# A nanobody against a BON domain-containing protein

The starting design was a nanobody that laid its framework, CDR2 and CDR3 against a largely helical surface of a BON domain-containing protein from the Terrabacteria group. All structures and binding effects described here were computed, not measured.

Target sequence: MTYQIQVQGRLDEDWSDWFSGMTVTFESGVTTLTGPVADQAALRGILTRIWDLNLTLLSVTRGGAL

Starting nanobody: QVQLVESGGGLVQAGGSLRLSCVVSGSSKDIKGAGWYRQAPGKQRELVAAILLSGKLMYVDSVKGRFTISKDNAKKTVYLQMNSLKPEDTADYFCNLELGPYYLESVWGQGTQVTVSS

Backbone model:
């Protein structure tokens, strides 16, 4: 299941490994983490790592099957 | 049962250095991933530096160039060398280990206090 997670501010792509290999992109003041998240426990782990960096969470979007 | 004991904190003047140690007991396994975190009064705990499972070192911008994380598996110890200390580095410092493939499994120590005076 693919997720898009957006946080406020810049985060370099070097941090991809911290987020379990999610793709890190930055545009217009917003960083987007994109990639597969296996289940709700894995999602909690990603969110915890966002908060460990004191990042402001803007959105969490789950990709559709279509 | 894995236990972590942090040490090396204390009172130091700005510009000084400290080396924090985190001794791991109760496990025969090599340290793979590890992190140092800090928490100042009234603030949430934040990452300072990490050794990722890949072996890659990561530092938050506020400590980059001043702090160095390392490990010594012969001594079962994780270190944080802190140079050019600033008053804003004042906090309780905690180490944490990644004990499995799941980022939800964490082991925390009791912490060691660092106070940096101006």
């Amino acid at each position: 299941m693919t997720y898009q997670i957006q946080v406020q501010g810049r985060l370099d792509e070097d941090w991809s490994d911290w987020f379990s290999g999610m793709t890190v992109t930055f545009e217009s003041g917003v960083t987007t983490l994109t990639g597969p998240v296996a289940d709700q426990a894995a999602l909690r782990g990603i969110l915890t790592r966002i908060w460990d960096l004191n990042l402001t969470l803007l959105s969490v979007t789950r990709g559709g099957a279509l | 049962q894995v236990q972590l004991v942090e040490s090396g904190g204390g009172l130091v003047q700005a510009g000084g250095s400290l080396r924090l140690s985190c001794v791991v007991s109760g496990s025969s396994k090599d340290i793979k991933g590890a992190g140092w975190y800090r928490q100042a009064p009234g603030k949430q705990r934040e990452l300072v530096a990490a050794i990722l499972l890949s072996g890659k070192l990561m530092y938050v911008d506020s400590v980059k160039g001043r702090f160095t994380i390392s490990k010594d598996n012969a001594k079962k110890t994780v270190y944080l060398q802190m140079n050019s200390l600033k008053p804003e580095d004042t906090a309780d410092y905690f180490c944490n280990l990644e004990l499995g493939p799941y980022y939800l499994e964490s082991v925390w120590g009791q912490g060691t206090q660092v106070t940096v005076s101006s």

Numbering runs sequentially along each chain rather than following an antibody scheme. Framework Leu47 sat against the target's Trp15, Trp18, Asp52 and Leu53, with a main-chain hydrogen bond to Asp52. Nearby, the binder's Tyr37 also met Asp52, while its Gln44 and Glu46 hydrogen-bonded to target Asn54. In CDR2, Ala50, Leu52, Lys56 and Met58 covered the target's helical stretch from Asp14 to Trp18. In CDR3, Glu98 formed a salt bridge with target Arg49, Tyr103 leaned on that arginine, and Leu104 rested on target Arg44.

## The charged contacts of CDR2 and CDR3

With E98A and Y103F, the first trial, the nanobody likely ranked below the starting design as a binder. Alanine gave up the salt bridge to target Arg49, whereas Phe103 still lay against the arginine, and binder Tyr37 gained a hydrogen bond to target Asp52. The missing carboxylate was the natural suspect, although the changes were not tested apart.

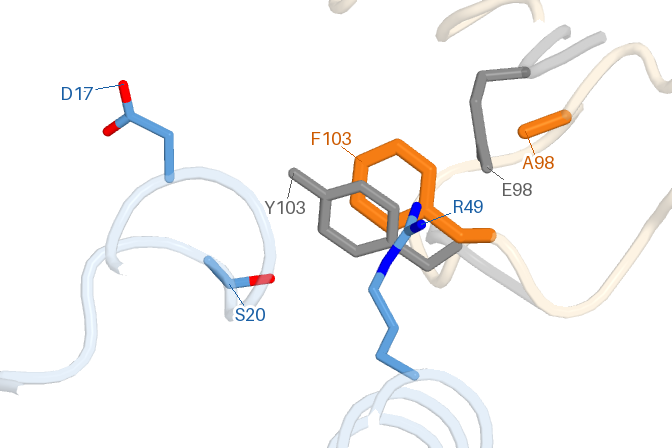
Y103F and E98A near target Asp17, Ser20 and Arg49, with old side chains in gray, new ones in orange and target residues in blue. These views use one predicted model apiece and draw its polar contacts as dashes; the text counts only contacts that most of the models share.

After K56R and Y59P, predicted affinity was far lower. Lys56 had hydrogen-bonded to the backbone of target Asp14, and Tyr59 had grazed target Trp15, but the variant could not be placed reliably. Arginine preserves the charge, while proline removes a backbone NH and restricts the chain, so a distorted strand was a plausible cause.

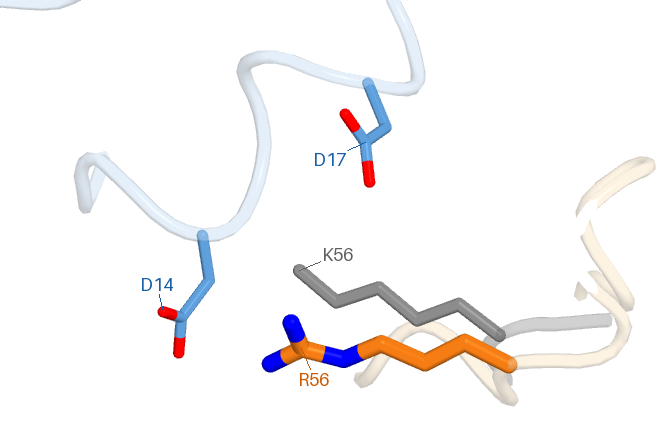
K56R near target Asp14 and Asp17, with the variant superimposed on the earlier design's pose.

Under L104F, modelled binding was essentially unaffected. The leucine had rested on target Arg44 and the phenylalanine lay against Arg49 instead, apparently trading one arginine surface for another of similar value. The starting design remained the current lead.

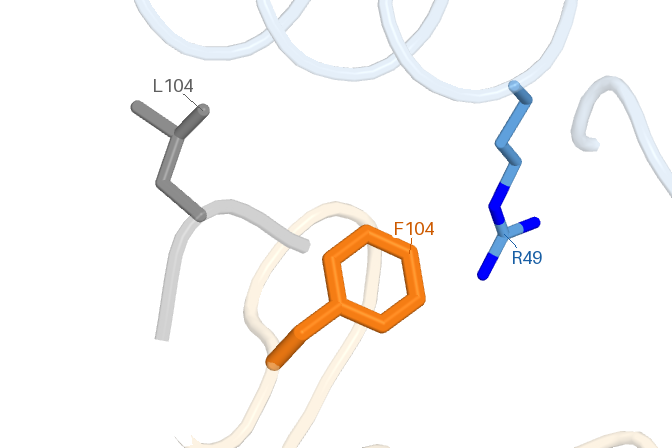
L104F beside target Arg49, with the old binder overlaid on the new pose.

In silico, E98D with P101E hardly altered affinity, and neither was kept. The shorter aspartate lost the bridge to target Arg49, position 101 had no stable partner before or after, and binder Lys56 came to lie against target Asp17. The bridge thus seemed dispensable here, perhaps because the loop still offered negative charge near the arginine.

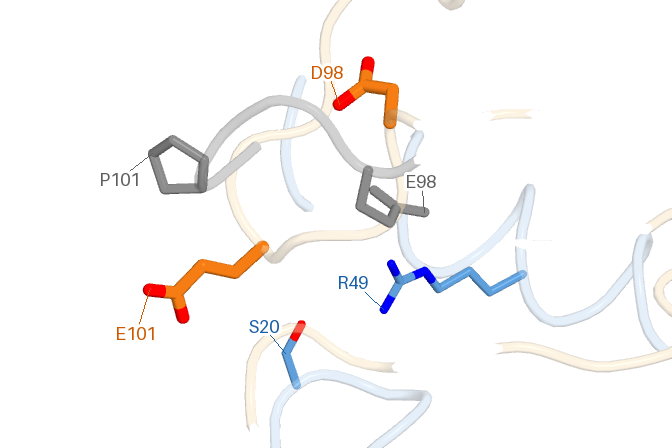
E98D and P101E, shown with target Ser20 and Arg49.

The prediction for S106R was an improvement. Serine had made no lasting contact, but the long, positive arginine reached target Asp52 and formed a salt bridge. That probably explained the gain, since it added a complementary charge to an acid the framework already held. In CDR2, Lys56 settled against target Asp17 and Met58 left target Asp14. This variant became the current lead.

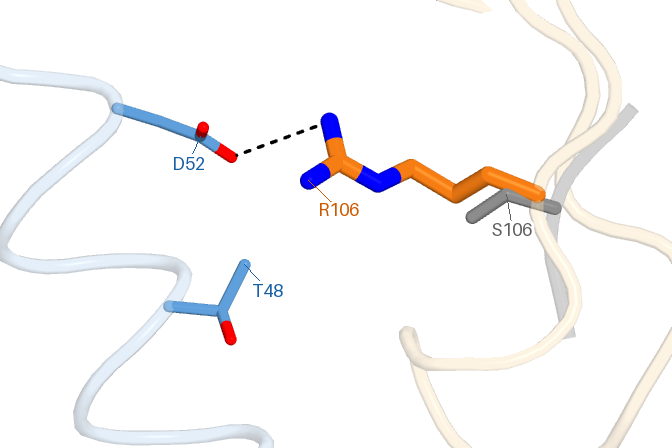
S106R with target Thr48 and Asp52.

After E98N and Y102V, the binder was expected to hold the target far more loosely than the current lead did. Glu98 had paired with target Arg49 and Tyr102 had covered target Ala42. No trustworthy arrangement emerged for the variant, so there were no new contacts to read. Losing both a charge and an aromatic surface may have left CDR3 too little purchase.

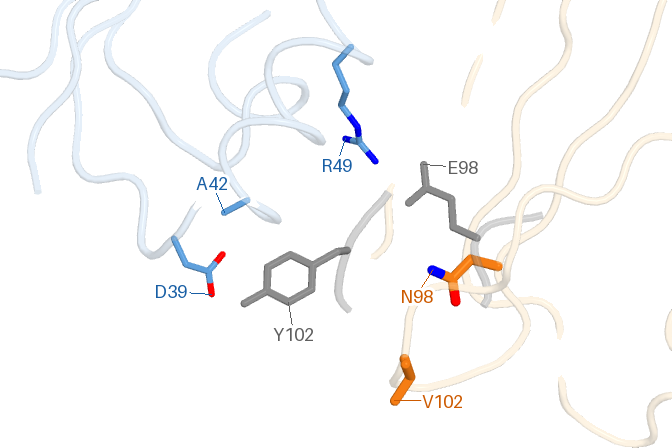
Y102V and E98N near target Asp39, Ala42 and Arg49, with the variant placed on the earlier design's pose.

## The tryptophan patch and the helix facing CDR3

With M58L and Y103A, the binder likely ranked above the current lead, and both changes were carried forward. Met58 had touched target Trp15, whereas the branched leucine met Trp18 as well. Tyr103 had already lost its steady contact in the current lead, and alanine made none either. A better hydrophobic fit against the indole rings was an attractive explanation, though trimming the tyrosine could also have contributed.

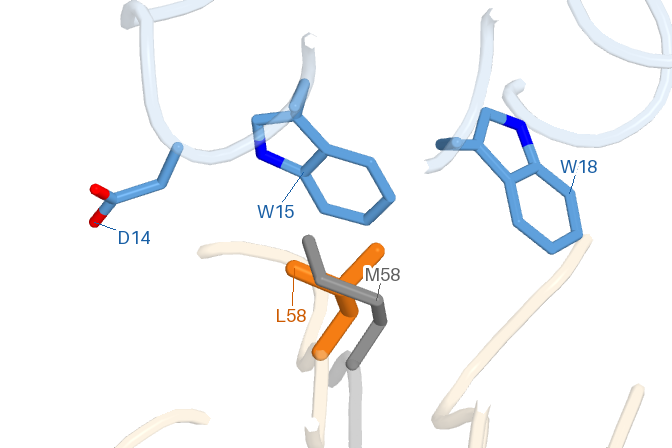
M58L with target Asp14, Trp15 and Trp18.

After Y102N and L104N, computed affinity was lower. Position 102 let go of target Ala42, and Asn104 only brushed target Ala41 and Arg44, where leucine had sat against the arginine. Small polar amides are costly to desolvate and probably made a poor cover for these alanine methyl groups, but the loss could not be assigned to either position.

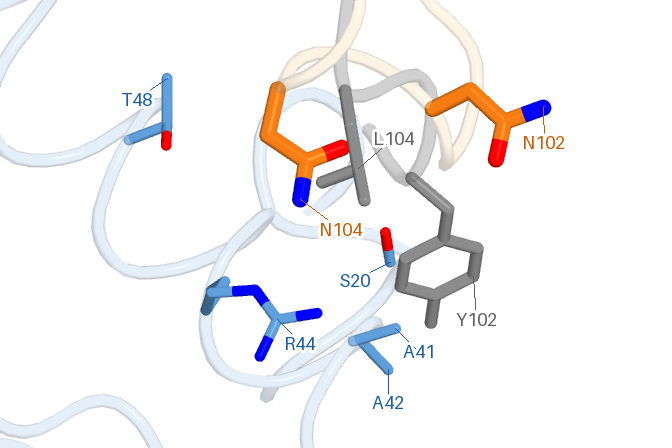
L104N and Y102N with target Ala41, Ala42, Arg44 and Thr48.

Under L58Y and G100L, predicted binding was worse. Tyr58 kept target Trp15 but exchanged Trp18 for Leu53, and Leu100 lacked the backbone hydrogen bond that glycine had made to target Arg49. The whole binder shifted: its Lys56 lost target Asp14 and Asp17, and its Leu52 moved from Asp17 to Asp14. New contacts from binder Glu46 to target Asn54 and binder Ala50 to target Trp18 evidently did not compensate. Either bulkier side chain might have forced the move.

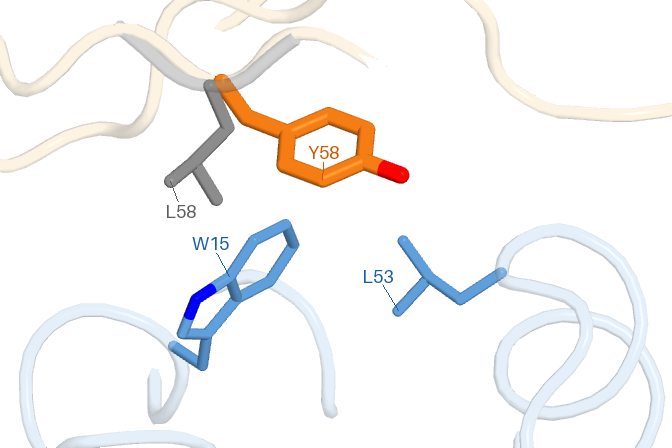
L58Y near target Trp15 and Leu53, with the old binder superimposed on the new pose.

## The binding loops and their periphery

In silico, G33T and L53S raised affinity, and this variant became the current lead. Neither binder position engaged the target steadily before or after. Elsewhere, binder Ala50 gained contact with target Trp18, while binder Leu47 stopped packing against target Asp52. An indirect effect on loop shape was possible, but the contacts did not explain the gain.

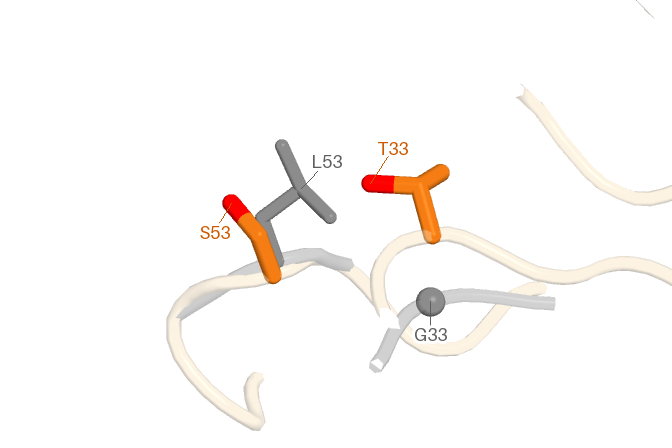
G33T and L53S, with no target residue near enough to draw.

A103L with L104Y came out as a neutral change in the prediction and was not kept. Ala103 had skimmed target Thr48 and Arg49, whereas leucine lay against Gly45 and Arg49. Tyr104 retained target Ala41 and Arg44 and added Thr48. Binder Tyr102 slid from target Ala42 to Ala41, and binder Leu47 regained its packing against target Asp52. Covering more of this helix brought no evident benefit.

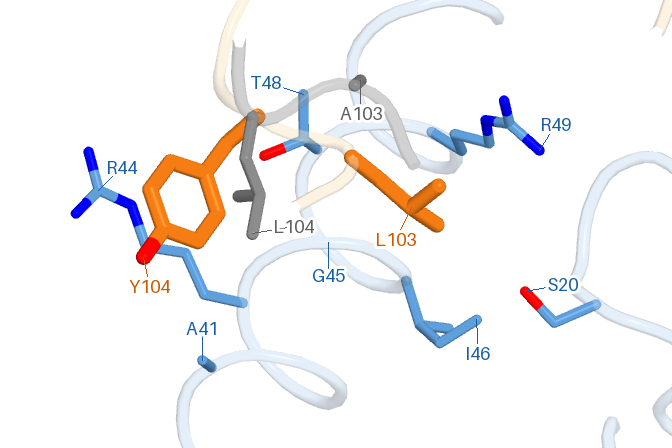
L104Y and A103L with target residues including Ala41, Arg44, Gly45, Thr48 and Arg49.

After E98D and L104S, the modelled hold on the target was far looser than the current lead's. Asp98 lost the bridge to target Arg49, and Ser104 replaced leucine's packing against target Ala41 and Arg44 with glancing contact at Arg44 and Thr48. Binder Leu47 and Leu58 picked up packing with target Asp52 and Asp14, respectively. Since E98D had been tolerated alongside P101E, context seemed to matter, and loosening both CDR3 positions at once may have been too much.

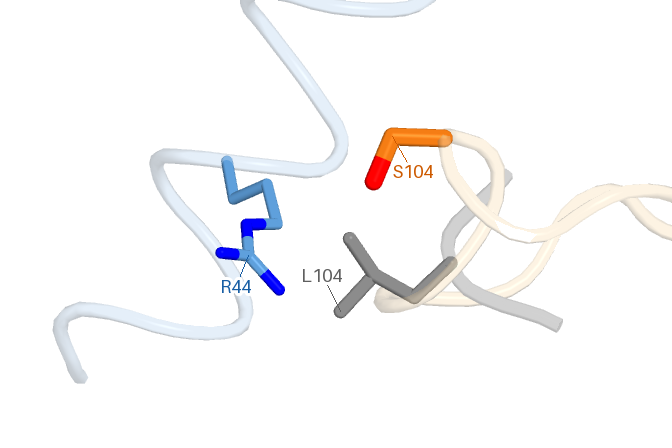
L104S beside target Arg44, with the old binder laid over the new pose.

With L52K and K56N, the binder likely ranked below the current lead. Lys52 preserved leucine's contacts with target Asp17 and Trp18 and added a hydrogen bond to the Asp17 backbone, but brought positive charge close to target Arg49. Asn56 hydrogen-bonded to Asp17, giving up lysine's salt bridge and packing there, along with its bond to the target's Asp14 backbone. Repulsion and the lost ion pair could each have outweighed the gains, which included a hydrogen bond from binder Ser54 to target Asp17.

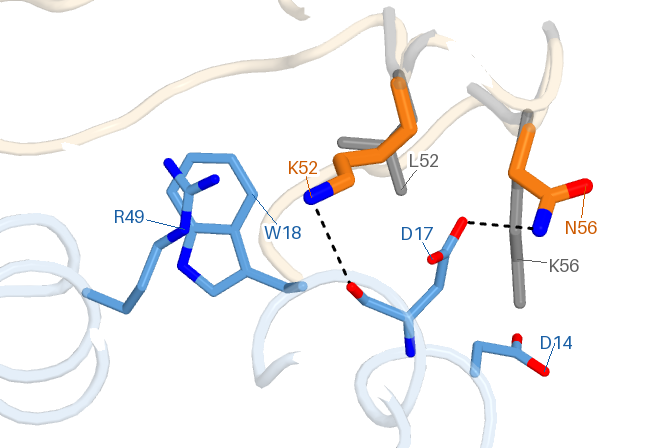
L52K and K56N with target Asp14, Asp17, Trp18 and Arg49.

After Y59H and L104R, predicted affinity was about the same, and the current lead stood. Histidine, like tyrosine, only grazed target Trp15. Arg104 abandoned target Ala41 and Arg44, while binder Tyr102 picked up Ala41, binder Leu47 packed against target Asp52, and binder Arg106 lay near the like-charged target Arg49. The packing of Leu104 appeared expendable, possibly because Tyr102 could cover for it.

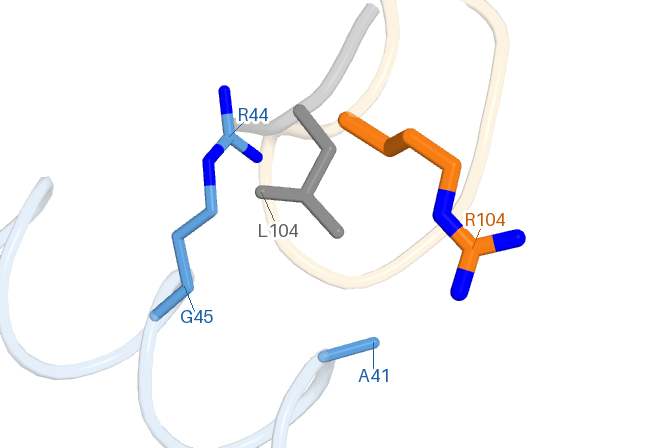
L104R with target Ala41, Arg44 and Gly45.

Under K32E, computed binding was effectively unchanged, and the change was dropped. Neither side chain had a stable target partner, and the only difference was renewed packing of binder Leu47 against target Asp52. This CDR1 position was presumably too remote for a charge reversal to matter.

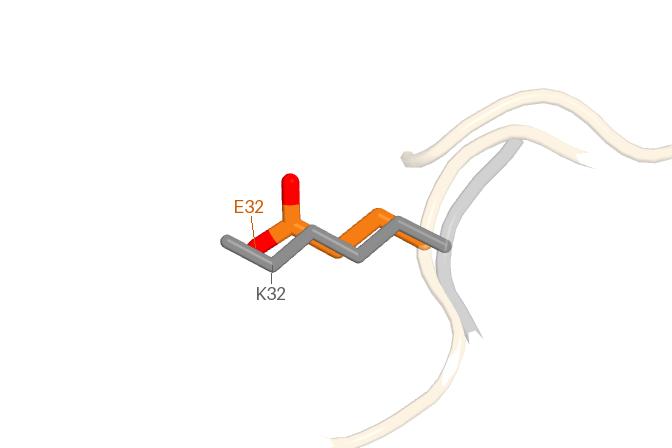
K32E, with no target residue within drawing distance.

In silico, A34S with L104S raised affinity, and the pair entered the current lead. Position 34 had no persistent contact in either form, and Ser104 released target Ala41 and Arg44. Binder Tyr102 took up Ala41, while binder Glu98 and Arg106 came near like charges on target Asp52 and Arg49, respectively. These contacts offered no clear reason for the gain. The contrast with the earlier L104S trial could have reflected the retained Glu98, the new Ser34, or both.

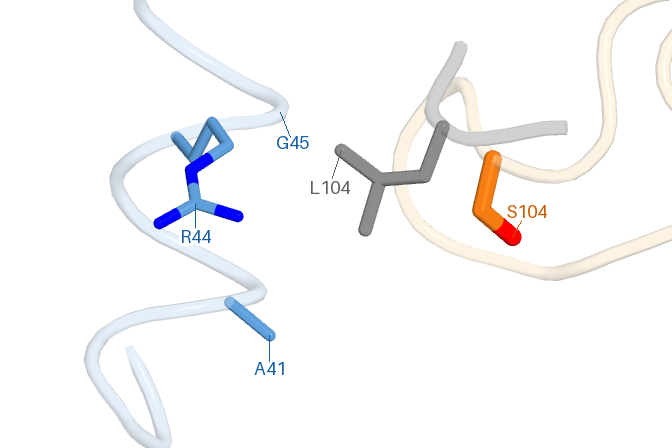
L104S with target Ala41, Arg44 and Gly45.

The prediction for L58P with Y59E was a setback. Pro58 touched target Asp14 and Trp15 but lost leucine's contact with Trp18, and Glu59 stayed as marginal to Trp15 as tyrosine had been. Binder Lys56 lost its hold on target Asp14 and Asp17, although binder Ser54 gained a hydrogen bond to Asp17 and binder Leu47 packed against target Asp52. Proline may have distorted CDR2, and an extra carboxylate may have been unwelcome near this acidic stretch.

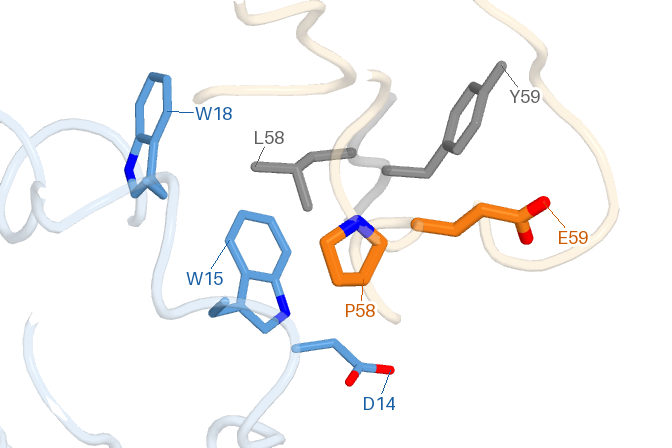
L58P and Y59E with target Asp14, Trp15 and Trp18.

## The interface as a whole

The best design was the one produced by A34S and L104S, which also carried S106R, M58L, Y103A, G33T and L53S. It was predicted to bind far better than the starting nanobody, and its interface was modelled with confidence.

Final nanobody: QVQLVESGGGLVQAGGSLRLSCVVSGSSKDIKTSGWYRQAPGKQRELVAAILSSGKLLYVDSVKGRFTISKDNAKKTVYLQMNSLKPEDTADYFCNLELGPYASERVWGQGTQVTVSS

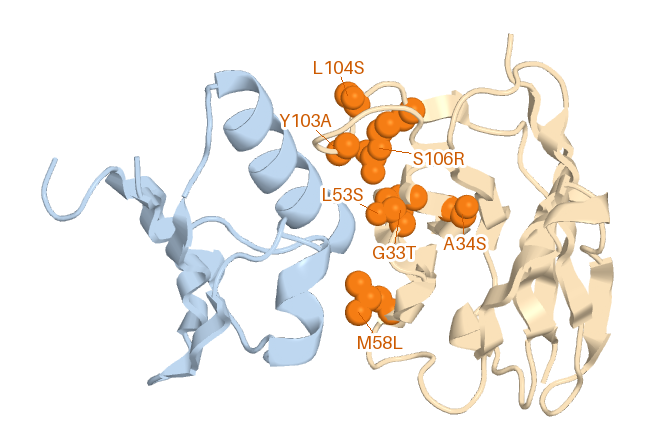
The final complex, with the target in pale blue, the binder in pale orange and side chains that differ from the start as orange spheres.

The predictions favored a hydrophobic cover for target Trp15 and Trp18, supplied by binder Leu47, Ala50, Leu52, Leu58 and Val60. Around it they favored long, complementary charges: binder Lys56 for target Asp17, Glu98 for target Arg49, and Arg106 for target Asp52, the last being the only gain traced to a single change. Hydrogen bonds from framework Tyr37 and the Leu47 backbone to target Asp52, and from binder Glu46 to target Asn54, completed the site, though these positions were never varied. In CDR3, aromatic Tyr102 covered target Ala41 and Ala42, while small residues sufficed at 103 and 104.

The warnings came from paired changes and were therefore less certain. The predictions disfavored variants with proline at binder position 58 or 59, added bulk at 58 and 100, or a positive charge moved from 56 to 52. They also disfavored those that removed the acid at 98 or the ring at 102, or that shortened Glu98 while also trimming Leu104.